The target is antibiotic biosynthesis monooxygenase from Hyphomicrobiales.

Target sequence: MIVITGTFDLKPEQREEAFSLFGEMAKASLAEDGCSAYAFFEDVARANHFRVYEEWADEDAVAFHFATPHMTVFLEGLGQIRPSNMDIEKIIVSSSGPLKNT

Starting minibinder: MSRRARRRLRRRLKRRRRRLKKALKRHRKRYRETGNKGAATELLFELFSYVLDLPEEYWEKVLEGIEALEDGDPEEVFDIAEDLLDEVEDDD

This is the structural model for those sequences.
Amino acid sequence: MIVITGTFDLKPEQREEAFSLFGEMAKASLAEDGCSAYAFFEDVARANHFRVYEEWADEDAVAFHFATPHMTVFLEGLGQIRPSNMDIEKIIVSSSGPLKNT
Amino acid sequence: MSRRARRRLRRRLKRRRRRLKKALKRHRKRYRETGNKGAATELLFELFSYVLDLPEEYWEKVLEGIEALEDGDPEEVFDIAEDLLDEVEDDD
């Protein structure tokens, strides 16, 4: 399992456009067979500071995701929004499960 | 911004540029071997993050890369990324 997650900032005036873009991206990504989680979250303590969180089955699922038309549309939308302080990471998960079993 | 903070930023950007040059070679090779145009998209996404810390003029290169991707020309995306990274290196 691969986790892709990262943080970024938006200007307040960009929220409405960005939320529309993020919603469409999450919806399309969740429809991919290799995607088990895709969501955007706002930090309750830091207005306009966001985290994307994604779960992918394997490297093939990630490669497929980057080749989709909705990924290209998403990149185009990001080019218009120009978020700041963007820092995205890929995490290779060795094991996962419910908290009480770990 | 302090002089120490400026030196840390410069070193961080230089290291990120080196990583991106390696990523460029890796993604171009992957595209040529597999035909997966997603390799160009992935590189653009990595470049996006890097360009946010650069002068605004470099955004035009990223926009050119997105346009090339929309036109279905992954090799042009790789060429644009290479030109951008070389330009940043020369200005360094």

All structures and outcomes here are computed predictions; nothing has been measured.

## Mutant 1: F45→L + L69→Q + E70→D

Binder F45, on helix 2, sits against target F66, M71, F74 and L75, while L69 and E70 on helix 3 meet target T72. In the model, these changes render the binder less sticky. L45 keeps target F66 and reaches I88 but leaves the rest of the patch, and Q69 only grazes T72. Reduced hydrophobic coverage is a plausible cause, though no change is isolated.

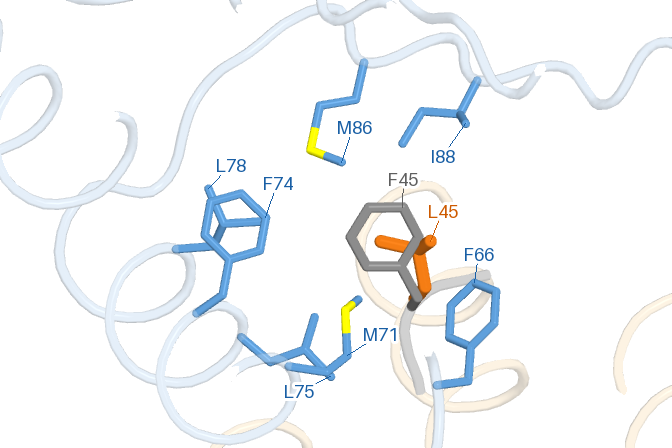
F45→L, old side chain gray and new orange, with target residues including F66, L75 and I88 in blue. Only one of the repeated predictions is pictured each time, with dashes for its possible hydrogen bonds; the text goes by what most predictions agree on, which may be fewer bonds.

## Mutant 2: L69→Y

Binder L69 rests on target T72. Against the running best, still the starting design, the mutant is predicted to be about equivalent and is not kept. Y69 brushes target F66, A67 and T72, apparently too lightly to add anything.

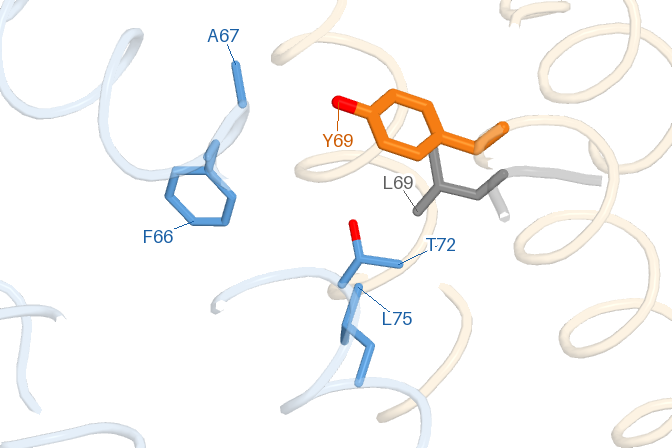
L69→Y beside target F66, A67 and T72.

## Mutant 3: N36→D + F45→R + E70→F

Binder loop residue N36 skims target A63 and A67, F45 covers the hydrophobic patch, and E70 meets target T72. Taken together, the changes appear to strongly disfavor predicted binding. No reliable pose emerges. Burying arginine's charge among nonpolar residues is a likely cost, but the other changes may contribute.

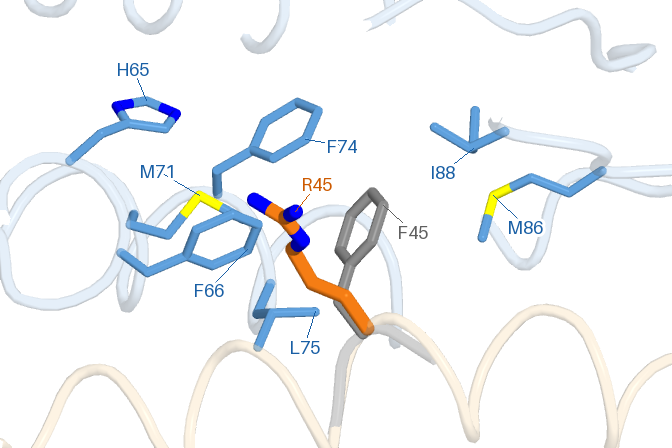
F45→R overlaid on the earlier pose, with target F66, M71, F74 and L75.

## Mutant 4: W59→E

Binder W59, on helix 3, lies against target R82. The change leaves the modelled binder about as sticky as before and is dropped. E59 forms a salt bridge with R82, which may repay the lost ring packing.

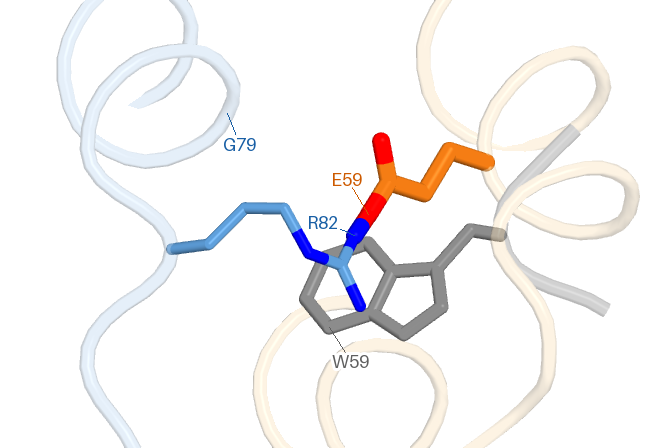
W59→E near target G79 and R82.

## Mutant 5: E56→H + L63→I + E70→V

On binder helix 3, E56 pairs with target R82, L63 grazes G79, and E70 touches T72 near the like-charged E76. The prediction is worse than for the running best. I63 reaches target E76 and V70 keeps T72, but H56 loses the salt bridge and binder F45 slips off M71 and L75. Those losses may outweigh any relief from repulsion.

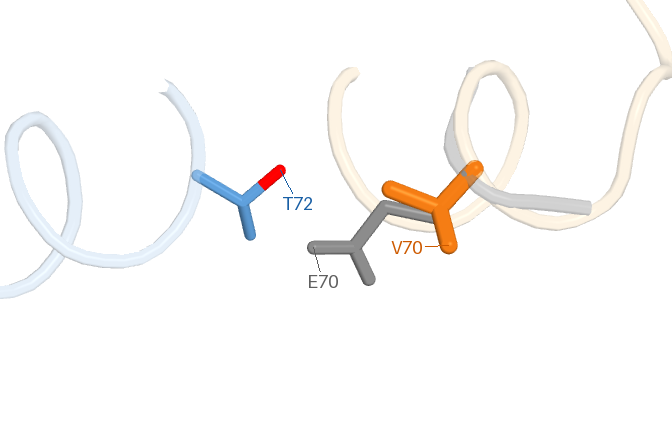
E70→V at target T72, with the old binder overlaid on the new pose.

## Mutant 6: L69→K

This replaces the binder leucine against target T72. Taken on its own, it appears to disfavor predicted binding, and the binder's placement becomes uncertain. Since tyrosine is tolerated here, charge seems a likelier problem than size.

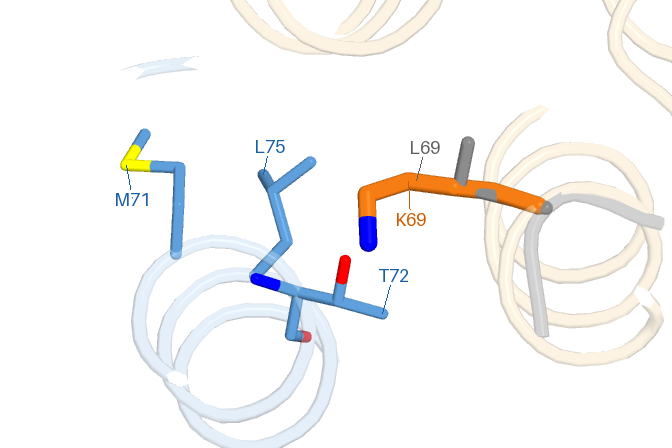
L69→K overlaid on the earlier pose, with target M71, T72 and L75.

## Mutant 7: K37→F

Binder K37, on helix 2, hardly reaches target A67. Phenylalanine renders the modelled binder neither noticeably more nor less sticky and is not kept. The ring settles on A67 while binder L52 loses target P83, so perhaps the effects cancel.

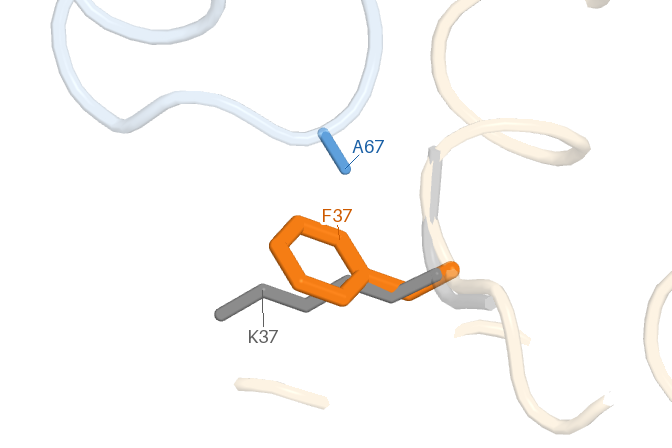
K37→F beside target A67.

## Mutant 8: F45→W + E56→M + L63→F

Binder F45 occupies the patch around target F66, E56 pairs with R82, and L63 skims G79. Compared with the running best, the mutant is predicted to be far worse. Without a dependable pose, crowding by larger rings and loss of the charge pair remain guesses.

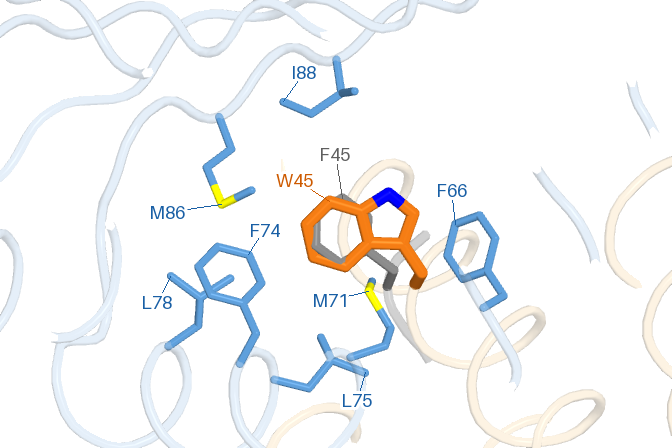
F45→W among target F66, M71, F74 and L75.

## Mutant 9: T41→F + E42→F + E70→N

On binder helix 2, T41 and E42 both touch target F66; T41 also hydrogen-bonds to its backbone and contacts M71. Binder E70 meets target T72. As a set, the changes appear to disfavor predicted binding. The pose is unresolved, possibly because two adjacent rings cannot fit beside F66.

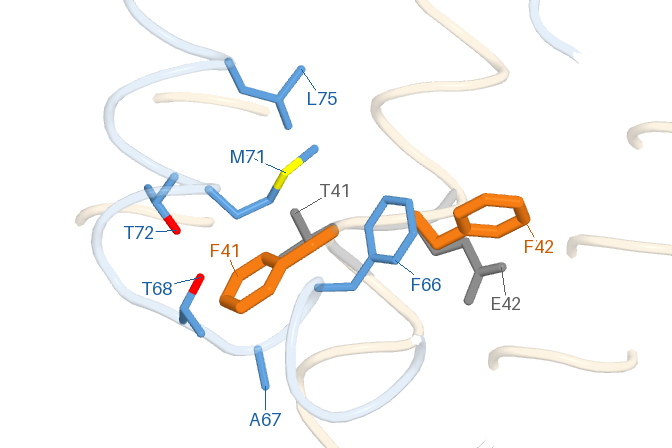
T41→F + E42→F overlaid on the earlier pose, with target F66, A67 and M71.

## Mutant 10: I66→Y

Binder I66, on helix 3, nestles against target L75 and E76. Tyrosine renders the binder less sticky in the model. It finds no stable partner, and binder E56 and F45 lose target R82 and M71 respectively, suggesting that the bulkier ring disturbs the wider fit.

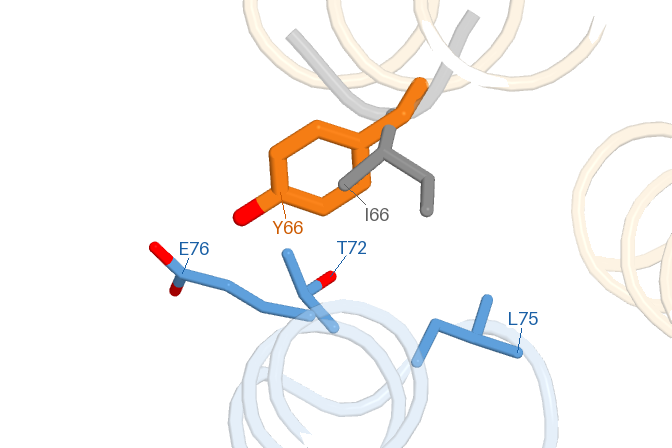
I66→Y near target T72, L75 and E76.

## Mutant 11: F45→H + E56→T + I66→G

Binder F45 and I66 share target L75, while E56 pairs with target R82. Against the running best, the prediction is far worse. No trustworthy pose shows why, but the changes probably remove hydrophobic packing and a salt bridge at once, and glycine can destabilize a helix.

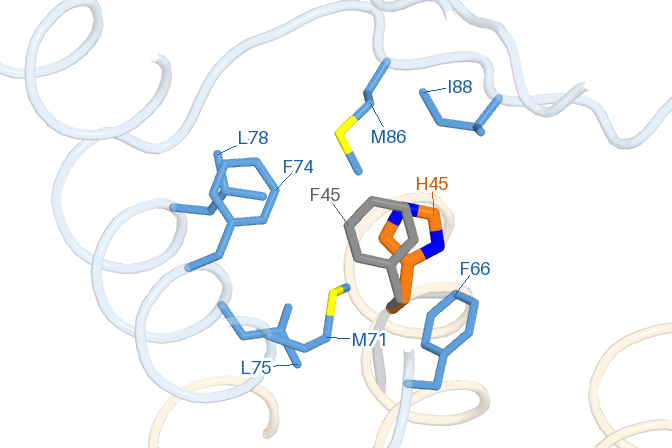
F45→H overlaid on the earlier pose, with target F66, M71, F74 and L75.

## Mutant 12: L52→S

Binder L52, on helix 2, leans on the target loop at P83, S84 and M86. Taken on its own, the change appears to strongly favor predicted binding, and this becomes the running best.

S52 still touches target S84 and M86 and adds a hydrogen bond to the M86 backbone. Elsewhere, binder R19 gains a hydrogen bond to the backbone of target I88 and a salt bridge with E89, and binder W59 reaches P83. Leucine offers no side-chain partner for exposed backbone. The smaller serine does, and it probably lets this stretch of target settle closer to the binder.

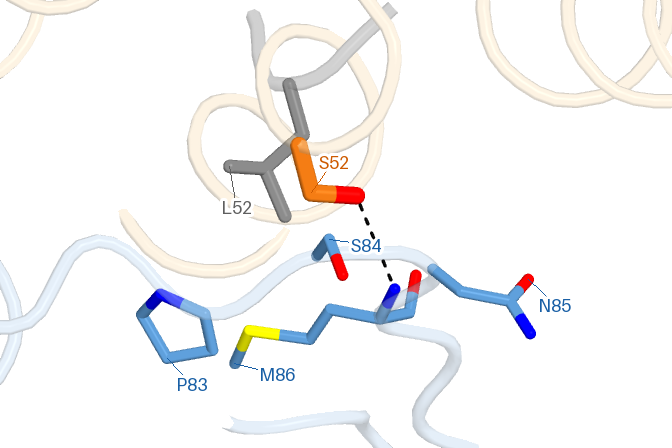
L52→S against target P83, S84, N85 and M86.

## Mutant 13: T41→A + S49→V + E56→D

With S52 in place, binder T41 and S49 on helix 2 hydrogen-bond to the backbones of target F66 and M86 respectively, and E56 pairs with target R82. The changes render the modelled binder stickier, and all three join the running best.

A41 still touches target F66, V49 lies against M86, and D56 keeps the salt bridge. Binder R12 now pairs with target D87, and S52 makes a backbone-to-backbone hydrogen bond with N85, although binder R19 loses E89 and F45 loses M71 and F74. A snugger fit along the loop may explain the gain, but no single change can take credit.

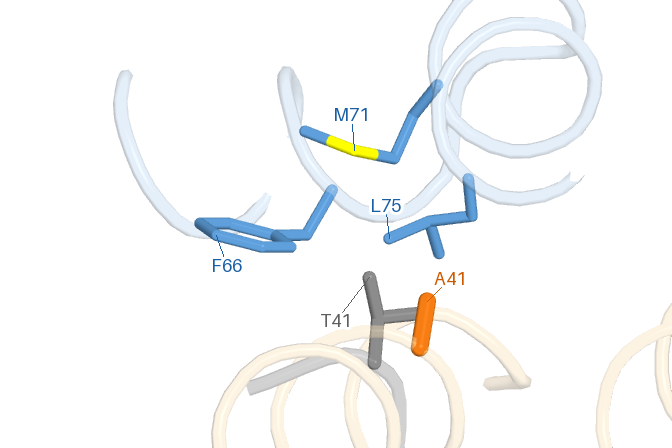
T41→A near target F66, M71 and L75.

## Mutant 14: W59→M

Binder W59 now spans target G79, R82 and P83. The mutant is predicted to be worse than the running best. M59 retains only R82, and binder R16 and R19 lose their links to target D87 and I88. Glutamate is tolerated earlier, when the ring meets only R82; in this arrangement the broad ring seems to matter more, and methionine offers no compensating charge.

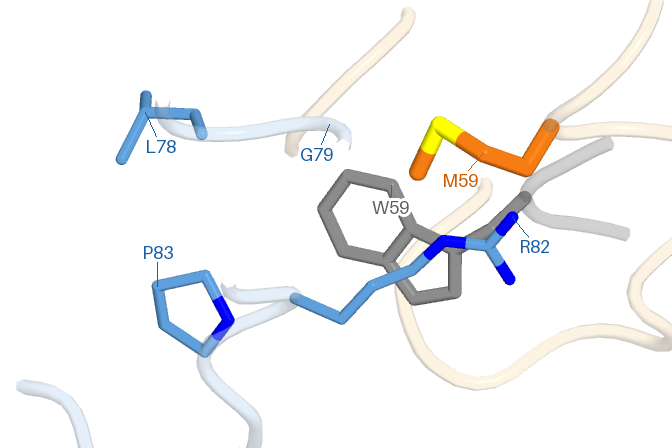
W59→M beside target G79, R82 and P83.

## Mutant 15: E42→M + S52→G + L63→Y

Binder E42 touches target F66, S52 bonds to N85 and M86, and L63 rests on G79. Together, the changes appear to strongly disfavor predicted binding. M42 keeps its contact and Y63 adds hydrogen bonds to target G79 and R82, but G52 merely brushes the loop, and binder R12 and R16 lose target D87. Removing serine is the natural suspect, though it is not tested alone.

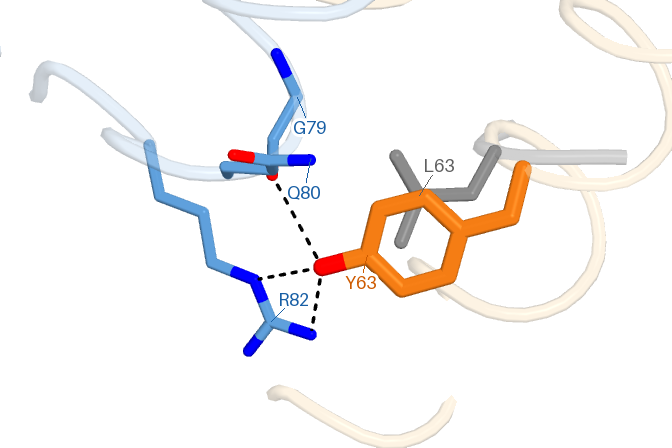
L63→Y near target G79, Q80 and R82.

## Mutant 16: G38→I + I66→Y + E70→N

Binder G38, on helix 2, skims target F66 and A67, while I66 meets E76 and E70 meets T72. The changes render the binder far less sticky in the model. I38 contacts target A63 and A67 and Y66 hydrogen-bonds to E76, yet binder F45 loses L75 and M86, and F48 loses G79. Added bulk at the edge may pry the center apart.

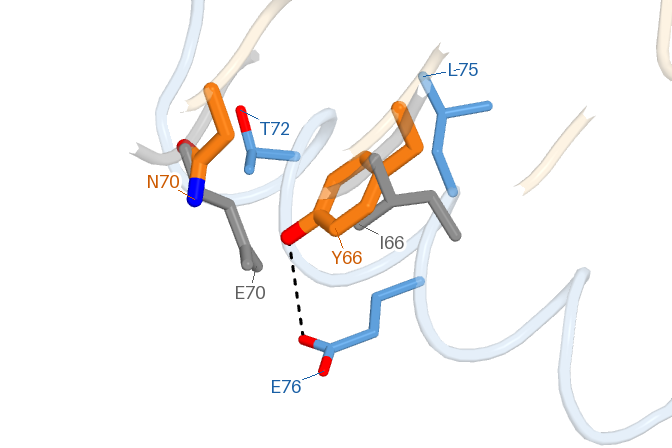
I66→Y + E70→N beside target T72, L75 and E76.

## What the predictions favor

The best design overall is mutant 13, carrying T41→A + S49→V + L52→S + E56→D. It is predicted to bind far better than the start, with a confidently modelled interface.

Final sequence: MSRRARRRLRRRLKRRRRRLKKALKRHRKRYRETGNKGAAAELLFELFVYVSDLPDEYWEKVLEGIEALEDGDPEEVFDIAEDLLDEVEDDD

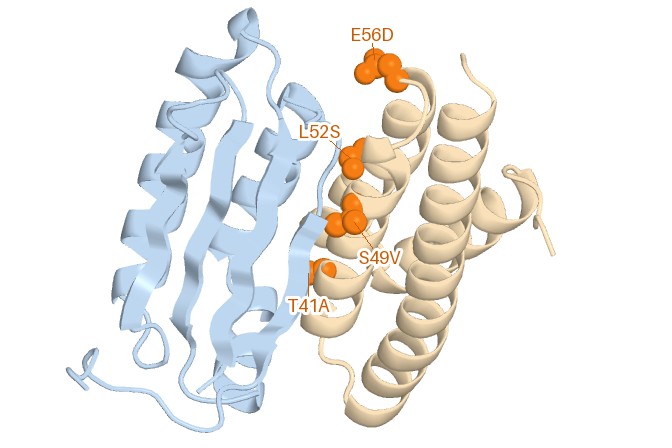
The final complex, target pale blue and binder pale orange, with changed side chains as orange spheres.

The predictions favor a hydrophobic center, with binder F45 and F48 covering target F66, L75, L78, M86 and I88, flanked by compact A41 and V49. Every replacement of F45 fares worse, though always alongside other changes.

The clearest preference is for small, hydrogen-bonding serine at binder position 52. In the final model, helix 1 arginines R12, R16 and R19 also engage target D87 and the neighboring backbone. Around target R82, the favored design keeps acidic binder residues at 56 and 60 and tryptophan at 59.

On the binder, the predictions argue against lysine at 69, tyrosine at 66 and methionine at 59, and more tentatively against bulk at 38, 41 and 42. Extra edge contacts appear not to repay the loss of central packing or bonds to the target loop.